# Building a Helical Binder Against the RPB4 Groove

The difficulty of this site was its mixed chemistry. The chosen surface of the target, the RNA polymerase II subunit RPB4 from Ecdysozoa, was largely greasy, which rewards close nonpolar packing, but it was edged with charged and polar residues that ask for matching partners. A binder had to satisfy both at once. The binder here was an 80-residue minibinder, a small helical protein. Nothing was measured: the structures and the binding effects were all computed, and whether any of these designs really binds is unknown.

Target sequence: MVLEFENAETLLISEVHMLLEHRKDQNESAEDEQEFSDVFMKTLTYTDRFRKFKNKETISAVRNLLMQTKKLHKFELAAIANLCPETTEEAKSLIPSLEGRFEDEELQAILDDIQTKRSIQY

Starting binder sequence: GLSRKEELAFAAIEAPVLLANLEDDPEARKKAIKILKNFEKATKNPKIKKLLEEIIKELEKGKTIDPEDFAKKFEELKKQ

Structure prediction before any mutation:
């Protein structure tokens, strides 16, 4: 699980949730099960609440979409994927470094594609 | 506004901070620190850069950051 993100320069809340869930599942299967700390459990709950993508296939599709956009800096990719803005006005307000680097139609198409991928998941 | 933009930039760095809470995984901690250092080098926002420096120091000491404490630091920066 962690190795799937070994070369990633960004990290999504959805990916952190998957890693925490996997660790919890491994521990429950272990011969010498131990309780998780309050911080671990709070983080698991927090990431579940705020994740925008619920399965590995959707996460991969969104990541590939954003990585193909060679104009995005890594900080911008993480911000877009974690916040999922719906309009170019919202995205530029949230991520000022986008200003002047995208045509509105180009950026809007990326945002719409992300929303489509979100709508076909659970 | 400007504080809203800073708020959402914090959301982008949130995941690597929380990755450090994957206990008993020194490779996950190293990964989190590497991502945060790359963001520190890339950001042009001095408030974000300072926050990242502080967080990186704590993670290098082996500490974890409670999600609620991270949210409080975020709210404090909004008031500046």
């Amino acid at each position: 699980m962690v190795l799937e993100f070994e070369n990633a320069e960004t990290l999504l809340i959805s990916e952190v949730h998957m890693l925490l869930e996997h660790r919890k599942d491994q521990n429950e299967s272990a011969e010498d099960e131990q309780e998780f700390s309050d911080v671990f459990m709070k983080t698991l709950t927090y990431t579940d609440r705020f994740r925008k993508f619920k399965n590995k296939e959707t996460i991969s599709a969104v990541r590939n979409l954003l990585m193909q956009t060679k104009k995005l800096h890594k900080f911008e990719l993480a911000a877009i994927a974690n916040l999922c803005p719906e309009t170019t006005e919202e995205a530029k307000s949230l991520i000022p470094s986008l200003e002047g680097r995208f045509e509105d139609e180009e950026l809007q198409a990326i945002l719409d594609d992300i929303q489509t991928k979100r709508s076909i998941q659970y | 506004g400007l504080s809203r933009k800073e708020e959402l930039a914090f959301a982008a760095i949130e995941a690597p901070v929380l990755l450090a809470n994957l206990e008993d995984d020194p490779e996950a901690r190293k990964k989190a620190i590497k991502i945060l250092k790359n963001f520190e080098k890339a950001t042009k926002n001095p408030k974000i850069k300072k926050l990242l420096e502080e967080i990186i120091k704590e993670l290098e000491k082996g500490k974890t950051i409670d999600p609620e404490d991270f949210a409080k630091k975020f709210e404090e920066l909004k008031k500046q």

In the starting model, helix 1 of the binder lay along the nonpolar part of the site, with L8 on target L94, A11 on target L83 and A15 on target L11, L12 and I13. The loop after helix 1 met target R23, and D66 and E68 formed salt bridges with target K42. This design was the first baseline. A candidate replaced it only if its predicted binding was better.

## Helix 1, the following loop and the start of helix 2

The first candidate combined A12K + E23L + T64G. In the baseline, A12 on helix 1 packed against target F75. E23, in the loop, hydrogen-bonded to target S37 and, through its backbone, to target R23, while T64 only grazed target V39. Carrying these mutations, the complex with the target was predicted to be much less stable than the baseline, which stayed in place. The model gave no reliable placement, so the new contacts cannot be read. One possible factor is that a leucine side chain cannot replace the hydrogen bonding of E23.

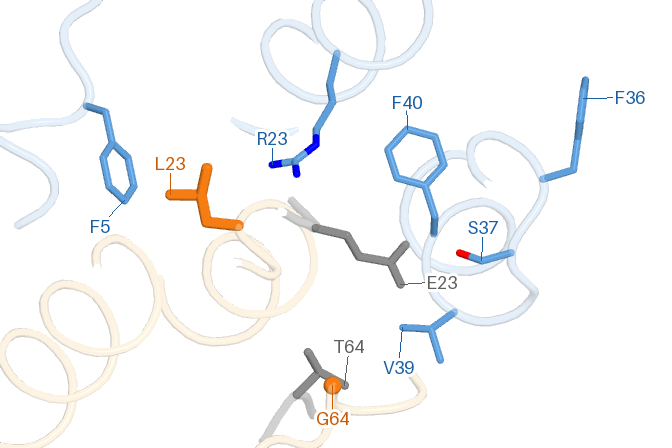
Close-up of E23L and T64G near target residues F5, R23, F36, S37, V39 and F40, with the old side chains gray, the new ones orange and the target's residues blue. Only one of the repeated predictions is pictured each time, with dashes for its possible hydrogen bonds; the text counts only contacts that most of the models share.

The next candidate carried L8F + E14D + L22G. L8 had packed on target L94, E14 had packed on and hydrogen-bonded to target Y46, and L22 had covered target L19, L20 and R23. The modeled complex suggested that these mutations loosened binding to the target, and the baseline was kept. F8 moved to target I95, D14 lost Y46 for I13, and G22 made only slight contact with the target. The loss of a nonpolar side chain at position 22 probably contributed, though the three changes were not separated.

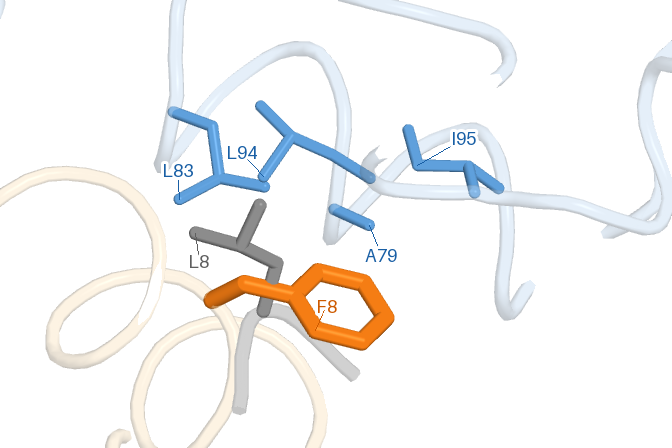
Close-up of L8F near target residues A79, L83, L94 and I95.

L19F + K31H followed. L19, on helix 1, had packed on target L11. K31, on helix 2, had hydrogen-bonded to the backbone of target F5, E6 and A8. With both mutations in place, binding to the target was predicted to be weaker than for the baseline, so neither was carried forward. F19 reached target L11, V16 and L19, and H31 kept its hydrogen bonds to E6 and A8 but not F5. The contacts, broader on balance, do not explain the loss.

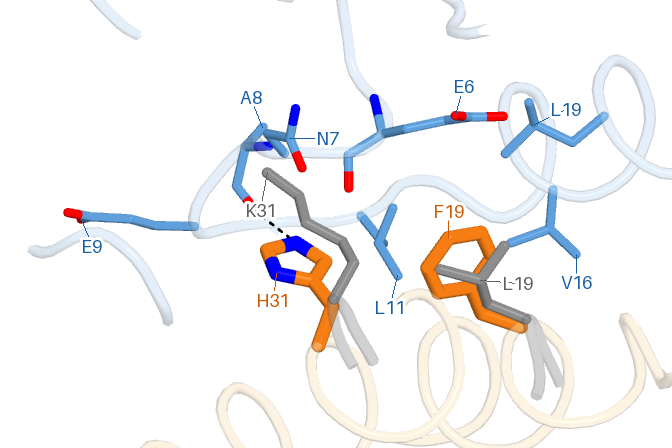
Close-up of K31H and L19F near target residues E6, N7, A8, E9, L11, V16 and L19.

Consider A12Y + E23L + K31A, which altered the F75 contact of A12, the S37 hydrogen bond of E23 and the backbone hydrogen bonds of K31. Relative to the baseline, the predicted affinity was lowered, and the baseline did not change. Y12 packed on target F75 and A79, but L23 and A31 had no lasting contact with the target. Alanine cannot make the hydrogen bonds K31 made, which may be part of the cost. The mutations were not tested singly.

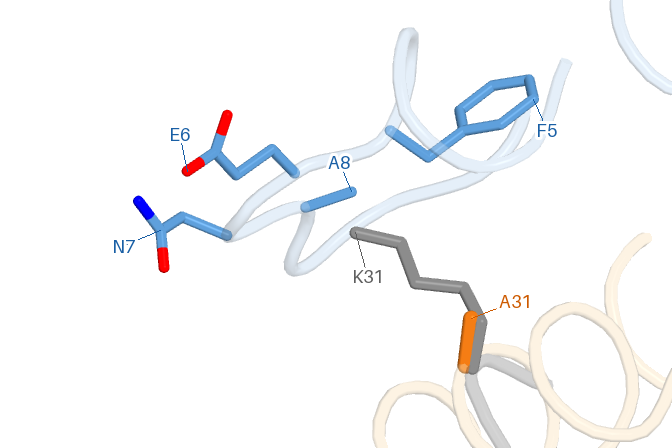
Close-up of K31A near target residues F5, E6, N7 and A8.

## The nonpolar face of helix 1

L8E + L18I changed two leucines on helix 1, one packed on target L94 and the other on target T43 and Y46. Carrying both, the complex was predicted to be far less stable than the baseline, which remained. No dependable pose came out, so there were no new contacts to interpret. Putting a negative charge where L8 had met a leucine is a likely problem, but the share owed to L18I is unknown.

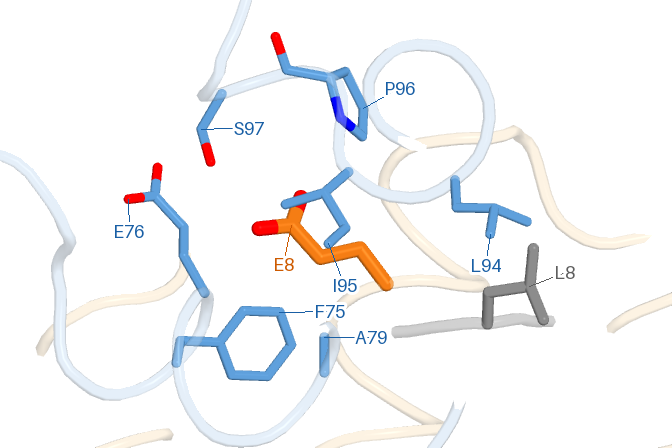
Close-up of L8E, with the variant laid onto the earlier design's pose, near target residues F75, E76, A79, L94, I95, P96 and S97.

E14D + A15M + L18N came next, at three neighboring helix 1 positions. E14 had bonded to target Y46, A15 had sat on target L11, L12 and I13, and L18 had packed on target T43 and Y46. The modeled complex suggested that this combination loosened binding to the target severely, and the baseline stood. Again the placement was too uncertain to read. The larger side chain at position 15 may have been hard to fit, but no single mutation can be held responsible.

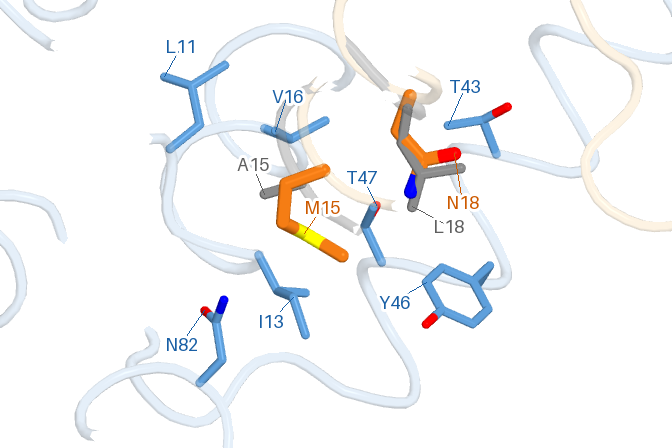
Close-up of A15M and L18N near target residues L11, I13, V16, T43, Y46, T47 and N82.

A15I then changed that alanine alone. With this mutation in place, binding to the target was predicted to be weaker than for the baseline, and A15 was retained. I15 touched only target L11, giving up L12 and I13. Elsewhere A11 lost target L83 and K31 lost its packing on target E6. The likely reason is size: the bulkier side chain ended up with fewer neighbors.

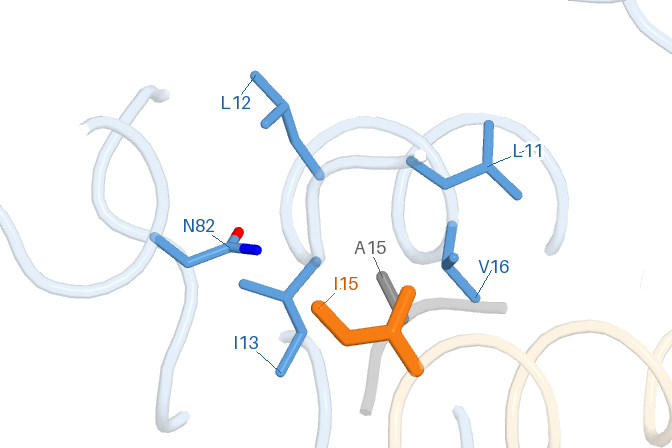
Close-up of A15I near target residues L11, L12, I13, V16 and N82.

## The turn near R23 and the end of helix 2

L22I + D24G altered the loop after helix 1. L22 had packed on target L19, L20 and R23, and D24 had only brushed R23. Relative to the baseline, the predicted affinity was raised, so both mutations were carried forward. I22 kept target L20 and R23, and G24 still brushed R23. Binder L18 gained target T47, and binder L19 gained target V16 and L19, while K31 lost its contacts with F5 and E6. The added nonpolar packing along helix 1 may have helped, but the two mutations were not separated.

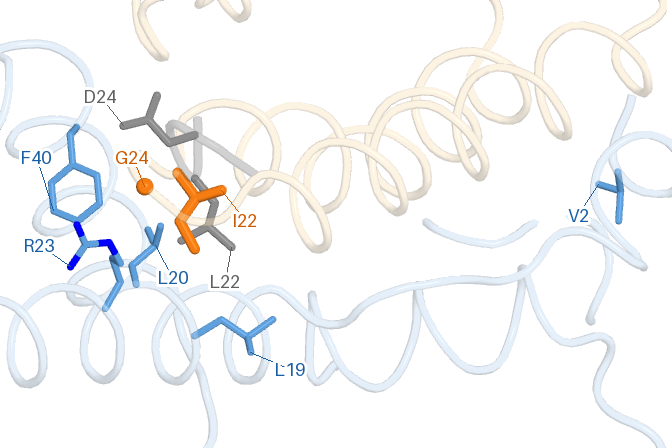
Close-up of L22I and D24G near target residues V2, L19, L20, R23 and F40.

On this new baseline, L19F was paired with A42L. L19 now packed on target L11, V16 and L19, and A42, near the end of helix 2, had no lasting target contact. Carrying both, the complex was predicted to be less stable than the baseline, which was kept. F19 touched the same three residues, L42 still touched nothing steadily, and I22 gained target L19. The contacts do not account for the drop.

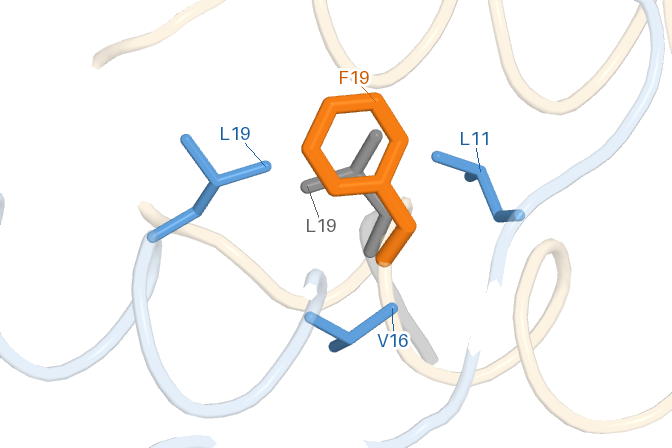
Close-up of L19F near target residues L11, V16 and L19.

E23Q + G24R returned to the loop. E23 now hydrogen-bonded to target S37, packed on target F36, S37 and F40, and bonded to R23 through its backbone. G24 lay at the edge of R23. The modeled complex suggested that the pair loosened binding to the target by a large margin, and neither was kept. The pose shifted. Q23 bonded to the backbone of target E35 and S37, R24 bonded to target Q34, and contacts of P16 and L19 with the target were lost. Extra positive charge close to target R23 is a plausible cause.

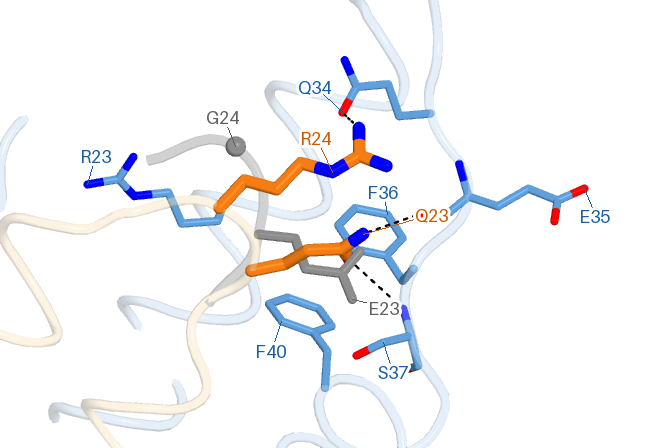
Close-up of E23Q and G24R near target residues R23, Q34, E35, F36, S37 and F40.

A42E was tested alone at a position without steady target contact. With it in place, binding to the target was predicted to be about the same as for the baseline, which was left unchanged. E42 also made no steady contact, which fits the flat result.

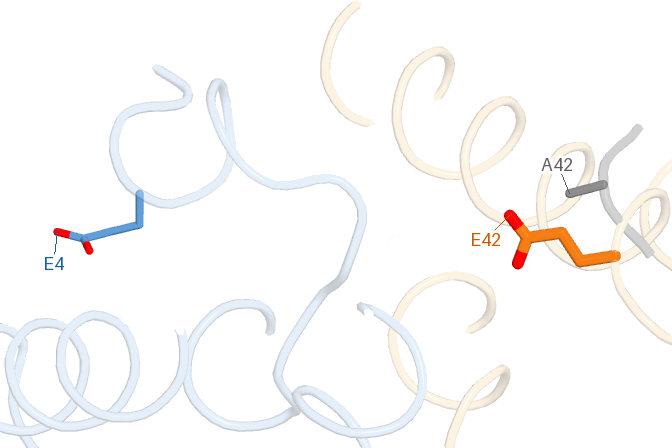
Close-up of A42E near target residue E4.

## The two ends of the contact

L8A + P67L touched both ends of the interface. L8 now packed on target F75, A79 and I95, while P67, at the start of helix 4, packed on target K42, T43 and Y46. Relative to the baseline, the predicted affinity was lowered, and the baseline held. A8 reached only target L94, and L67 kept only Y46. Binder L18 and L19 also lost nonpolar contacts. Alanine is probably too small to fill the space of L8, though P67L may have contributed.

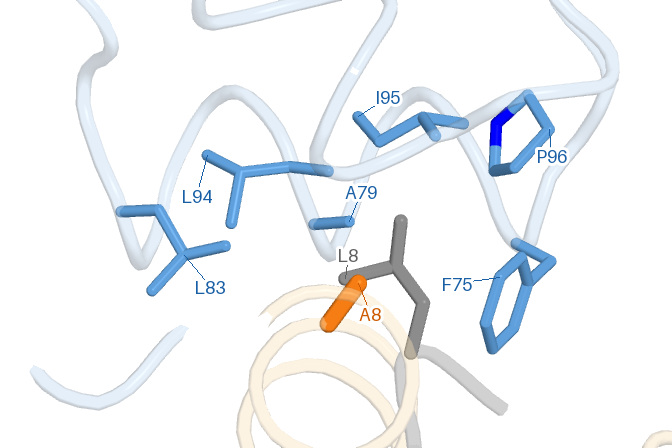
Close-up of L8A near target residues F75, A79, L83, L94, I95 and P96.

L8M + A11V + F39L came next. L8 had the contacts just described, A11 barely reached target N82, and F39, on helix 2, had no steady partner. Carrying all three, the complex was predicted to be more stable than the baseline, and the trio was adopted. M8 kept target F75, A79 and I95, V11 now packed on target A79 and L83, and L39 grazed F75. K31 regained hydrogen bonds to the backbone of F5 and E6, while A15 lost I13. The larger nonpolar side chain at position 11 offers a reasonable explanation, but not a proven one.

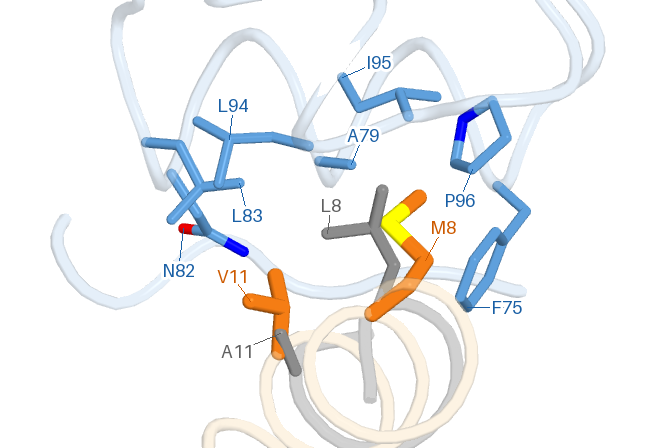
Close-up of L8M and A11V near target residues F75, A79, N82, L83, L94, I95 and P96.

L18A + I65M followed. L18 had packed on target T43, Y46 and T47, and I65, in the loop before helix 4, had grazed target V39. The modeled complex suggested that the pair tightened binding to the target, and both joined the baseline. A18 made only light contacts, and M65 still grazed V39. The pose shifted, bringing L2 onto target F50 and giving R4 a hydrogen bond to the backbone of target L83, although R4 also came near the like charge of K52. Those new contacts may have offset the loss at position 18.

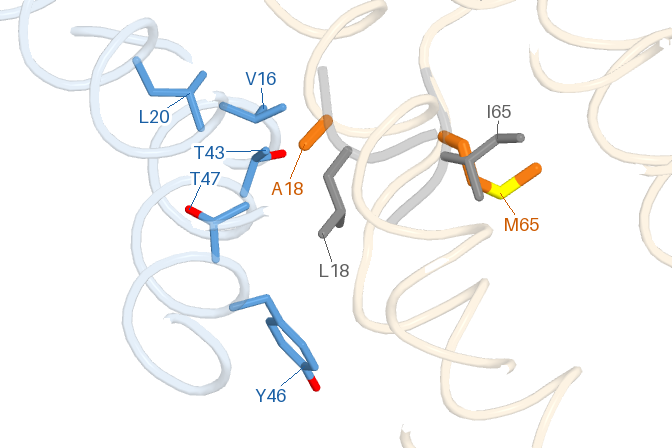
Close-up of L18A and I65M near target residues V16, L20, T43, Y46 and T47.

## The middle of helix 1 and the outer side of helix 2

A15R + T43S changed a central helix 1 residue packed on target L11 and I13, and a binder threonine that skimmed target E4 and F5. With both in place, binding to the target was predicted to be far weaker than for the baseline, which stayed. R15 hydrogen-bonded to the backbone of L11 and to N82 and packed on L11, L12, I13 and N82, while S43 touched nothing steadily. The pose shifted, and L2 lost F50. A long, charged side chain among nonpolar residues may have cost more than its new bonds returned, though T43S was not tested apart.

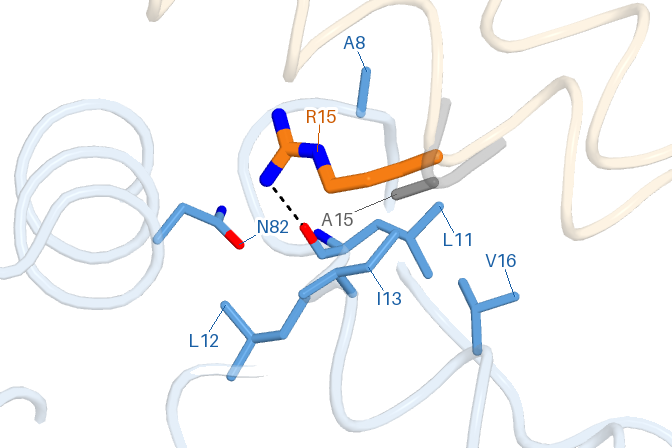
Close-up of A15R near target residues A8, L11, L12, I13, V16 and N82.

Consider A42D, made when A42 packed on target F5. Relative to the baseline, the predicted affinity was lowered, and A42 was kept. D42 only skimmed target F75. E7 lost F50 and R4 lost L83, while M8, V11 and E14 each gained a nonpolar neighbor. Replacing a nonpolar contact with a charged side chain may explain part of the loss.

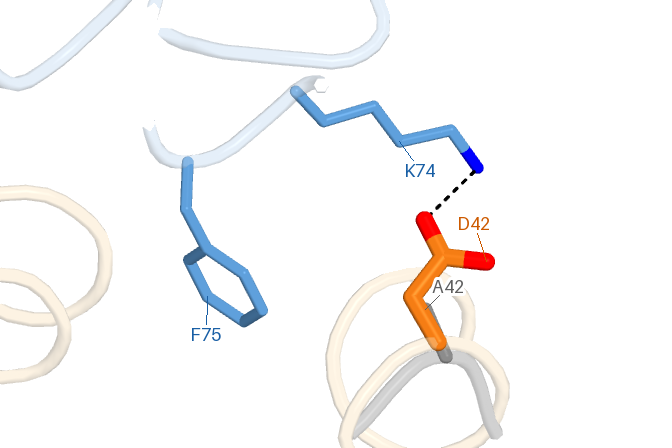
Close-up of A42D, with the old binder laid onto the new pose, near target residues K74 and F75.

I35T changed a helix 2 residue that packed on target L11. Carrying it, the complex was predicted to be more stable than the baseline, and T35 was carried forward. T35 still packed on L11, with no other change in contacts, so the interface does not explain the gain.

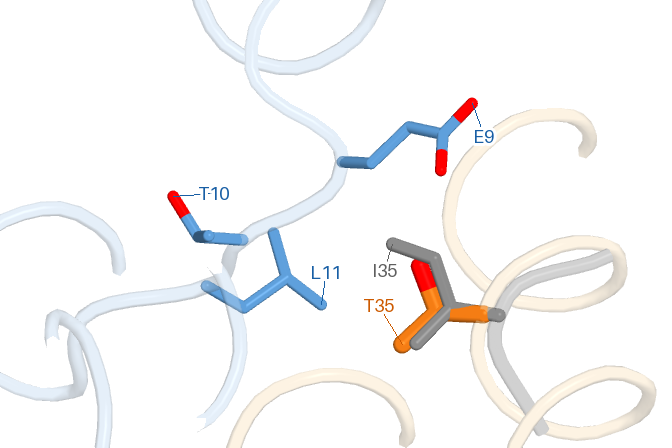
Close-up of I35T near target residues E9, T10 and L11.

A28W placed a large aromatic side chain on helix 2, where A28 had no steady target contact. The modeled complex suggested that it did not change binding to the target, and the baseline kept A28. W28 packed on target L19, but this extra contact brought no predicted benefit.

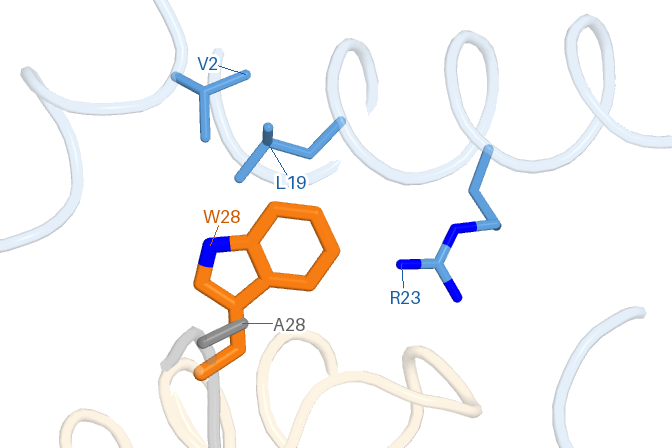
Close-up of A28W near target residues V2, L19 and R23.

## The best design

The best design was therefore the baseline that had gained I35T. It also carried L8M, A11V, L18A, L22I, D24G, F39L and I65M, and its predicted binding was far stronger than that of the starting design.

Final binder sequence: GLSRKEEMAFVAIEAPVALANIEGDPEARKKAIKTLKNLEKATKNPKIKKLLEEIIKELEKGKTMDPEDFAKKFEELKKQ

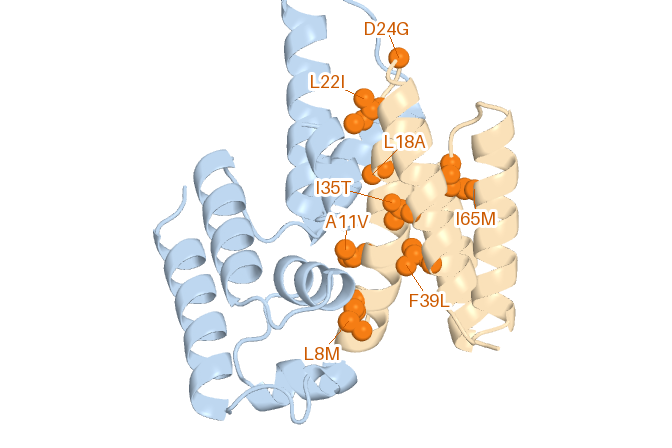
The whole final complex, with the target in pale blue, the binder in pale orange and the side chains that differ from the start shown as orange spheres.

## What this target wants from a binder

The predictions favor a nonpolar helix 1 with side chains sized to each spot. Position 8 wants a long nonpolar residue: methionine was accepted, while phenylalanine, alanine and glutamate appeared only in candidates that fell behind. In the final model, M8 packed on target A79, L83 and L94. Valine at 11 suited the nearby nonpolar surface. Position 15 is best left as alanine; isoleucine alone weakened predicted binding, and methionine and arginine appeared in much weaker combinations. L19 is worth keeping, since phenylalanine appeared in two weaker candidates, though never alone. Position 18 did not need bulk in the shifted pose, where alanine was accepted alongside I65M.

In the loop, the predictions favor a branched nonpolar residue at 22 and a small, neutral one at 24, away from added positive charge near target R23. E23 is a sensible residue to keep, because leucine and glutamine occurred only in weaker combinations. The same caution applies to K31, whose hydrogen bonds to the target backbone came and went even as predictions improved.

At the charged edges, the final model paired R4 with target E90, E7 with K52, and D66 and E68 with K42. These pairs were never tested by mutation, but opposite charges make them reasonable to preserve. P67 packed beside them, and its one replacement came in a weaker pair.

On helix 2, threonine at 35 was favored, tryptophan at 28 added nothing, and aspartate at 42 was unfavorable once that position touched the target. Glutamate there had been neutral on an earlier baseline. More contact was not a reliable guide: several candidates gained contacts and were still predicted to bind less well.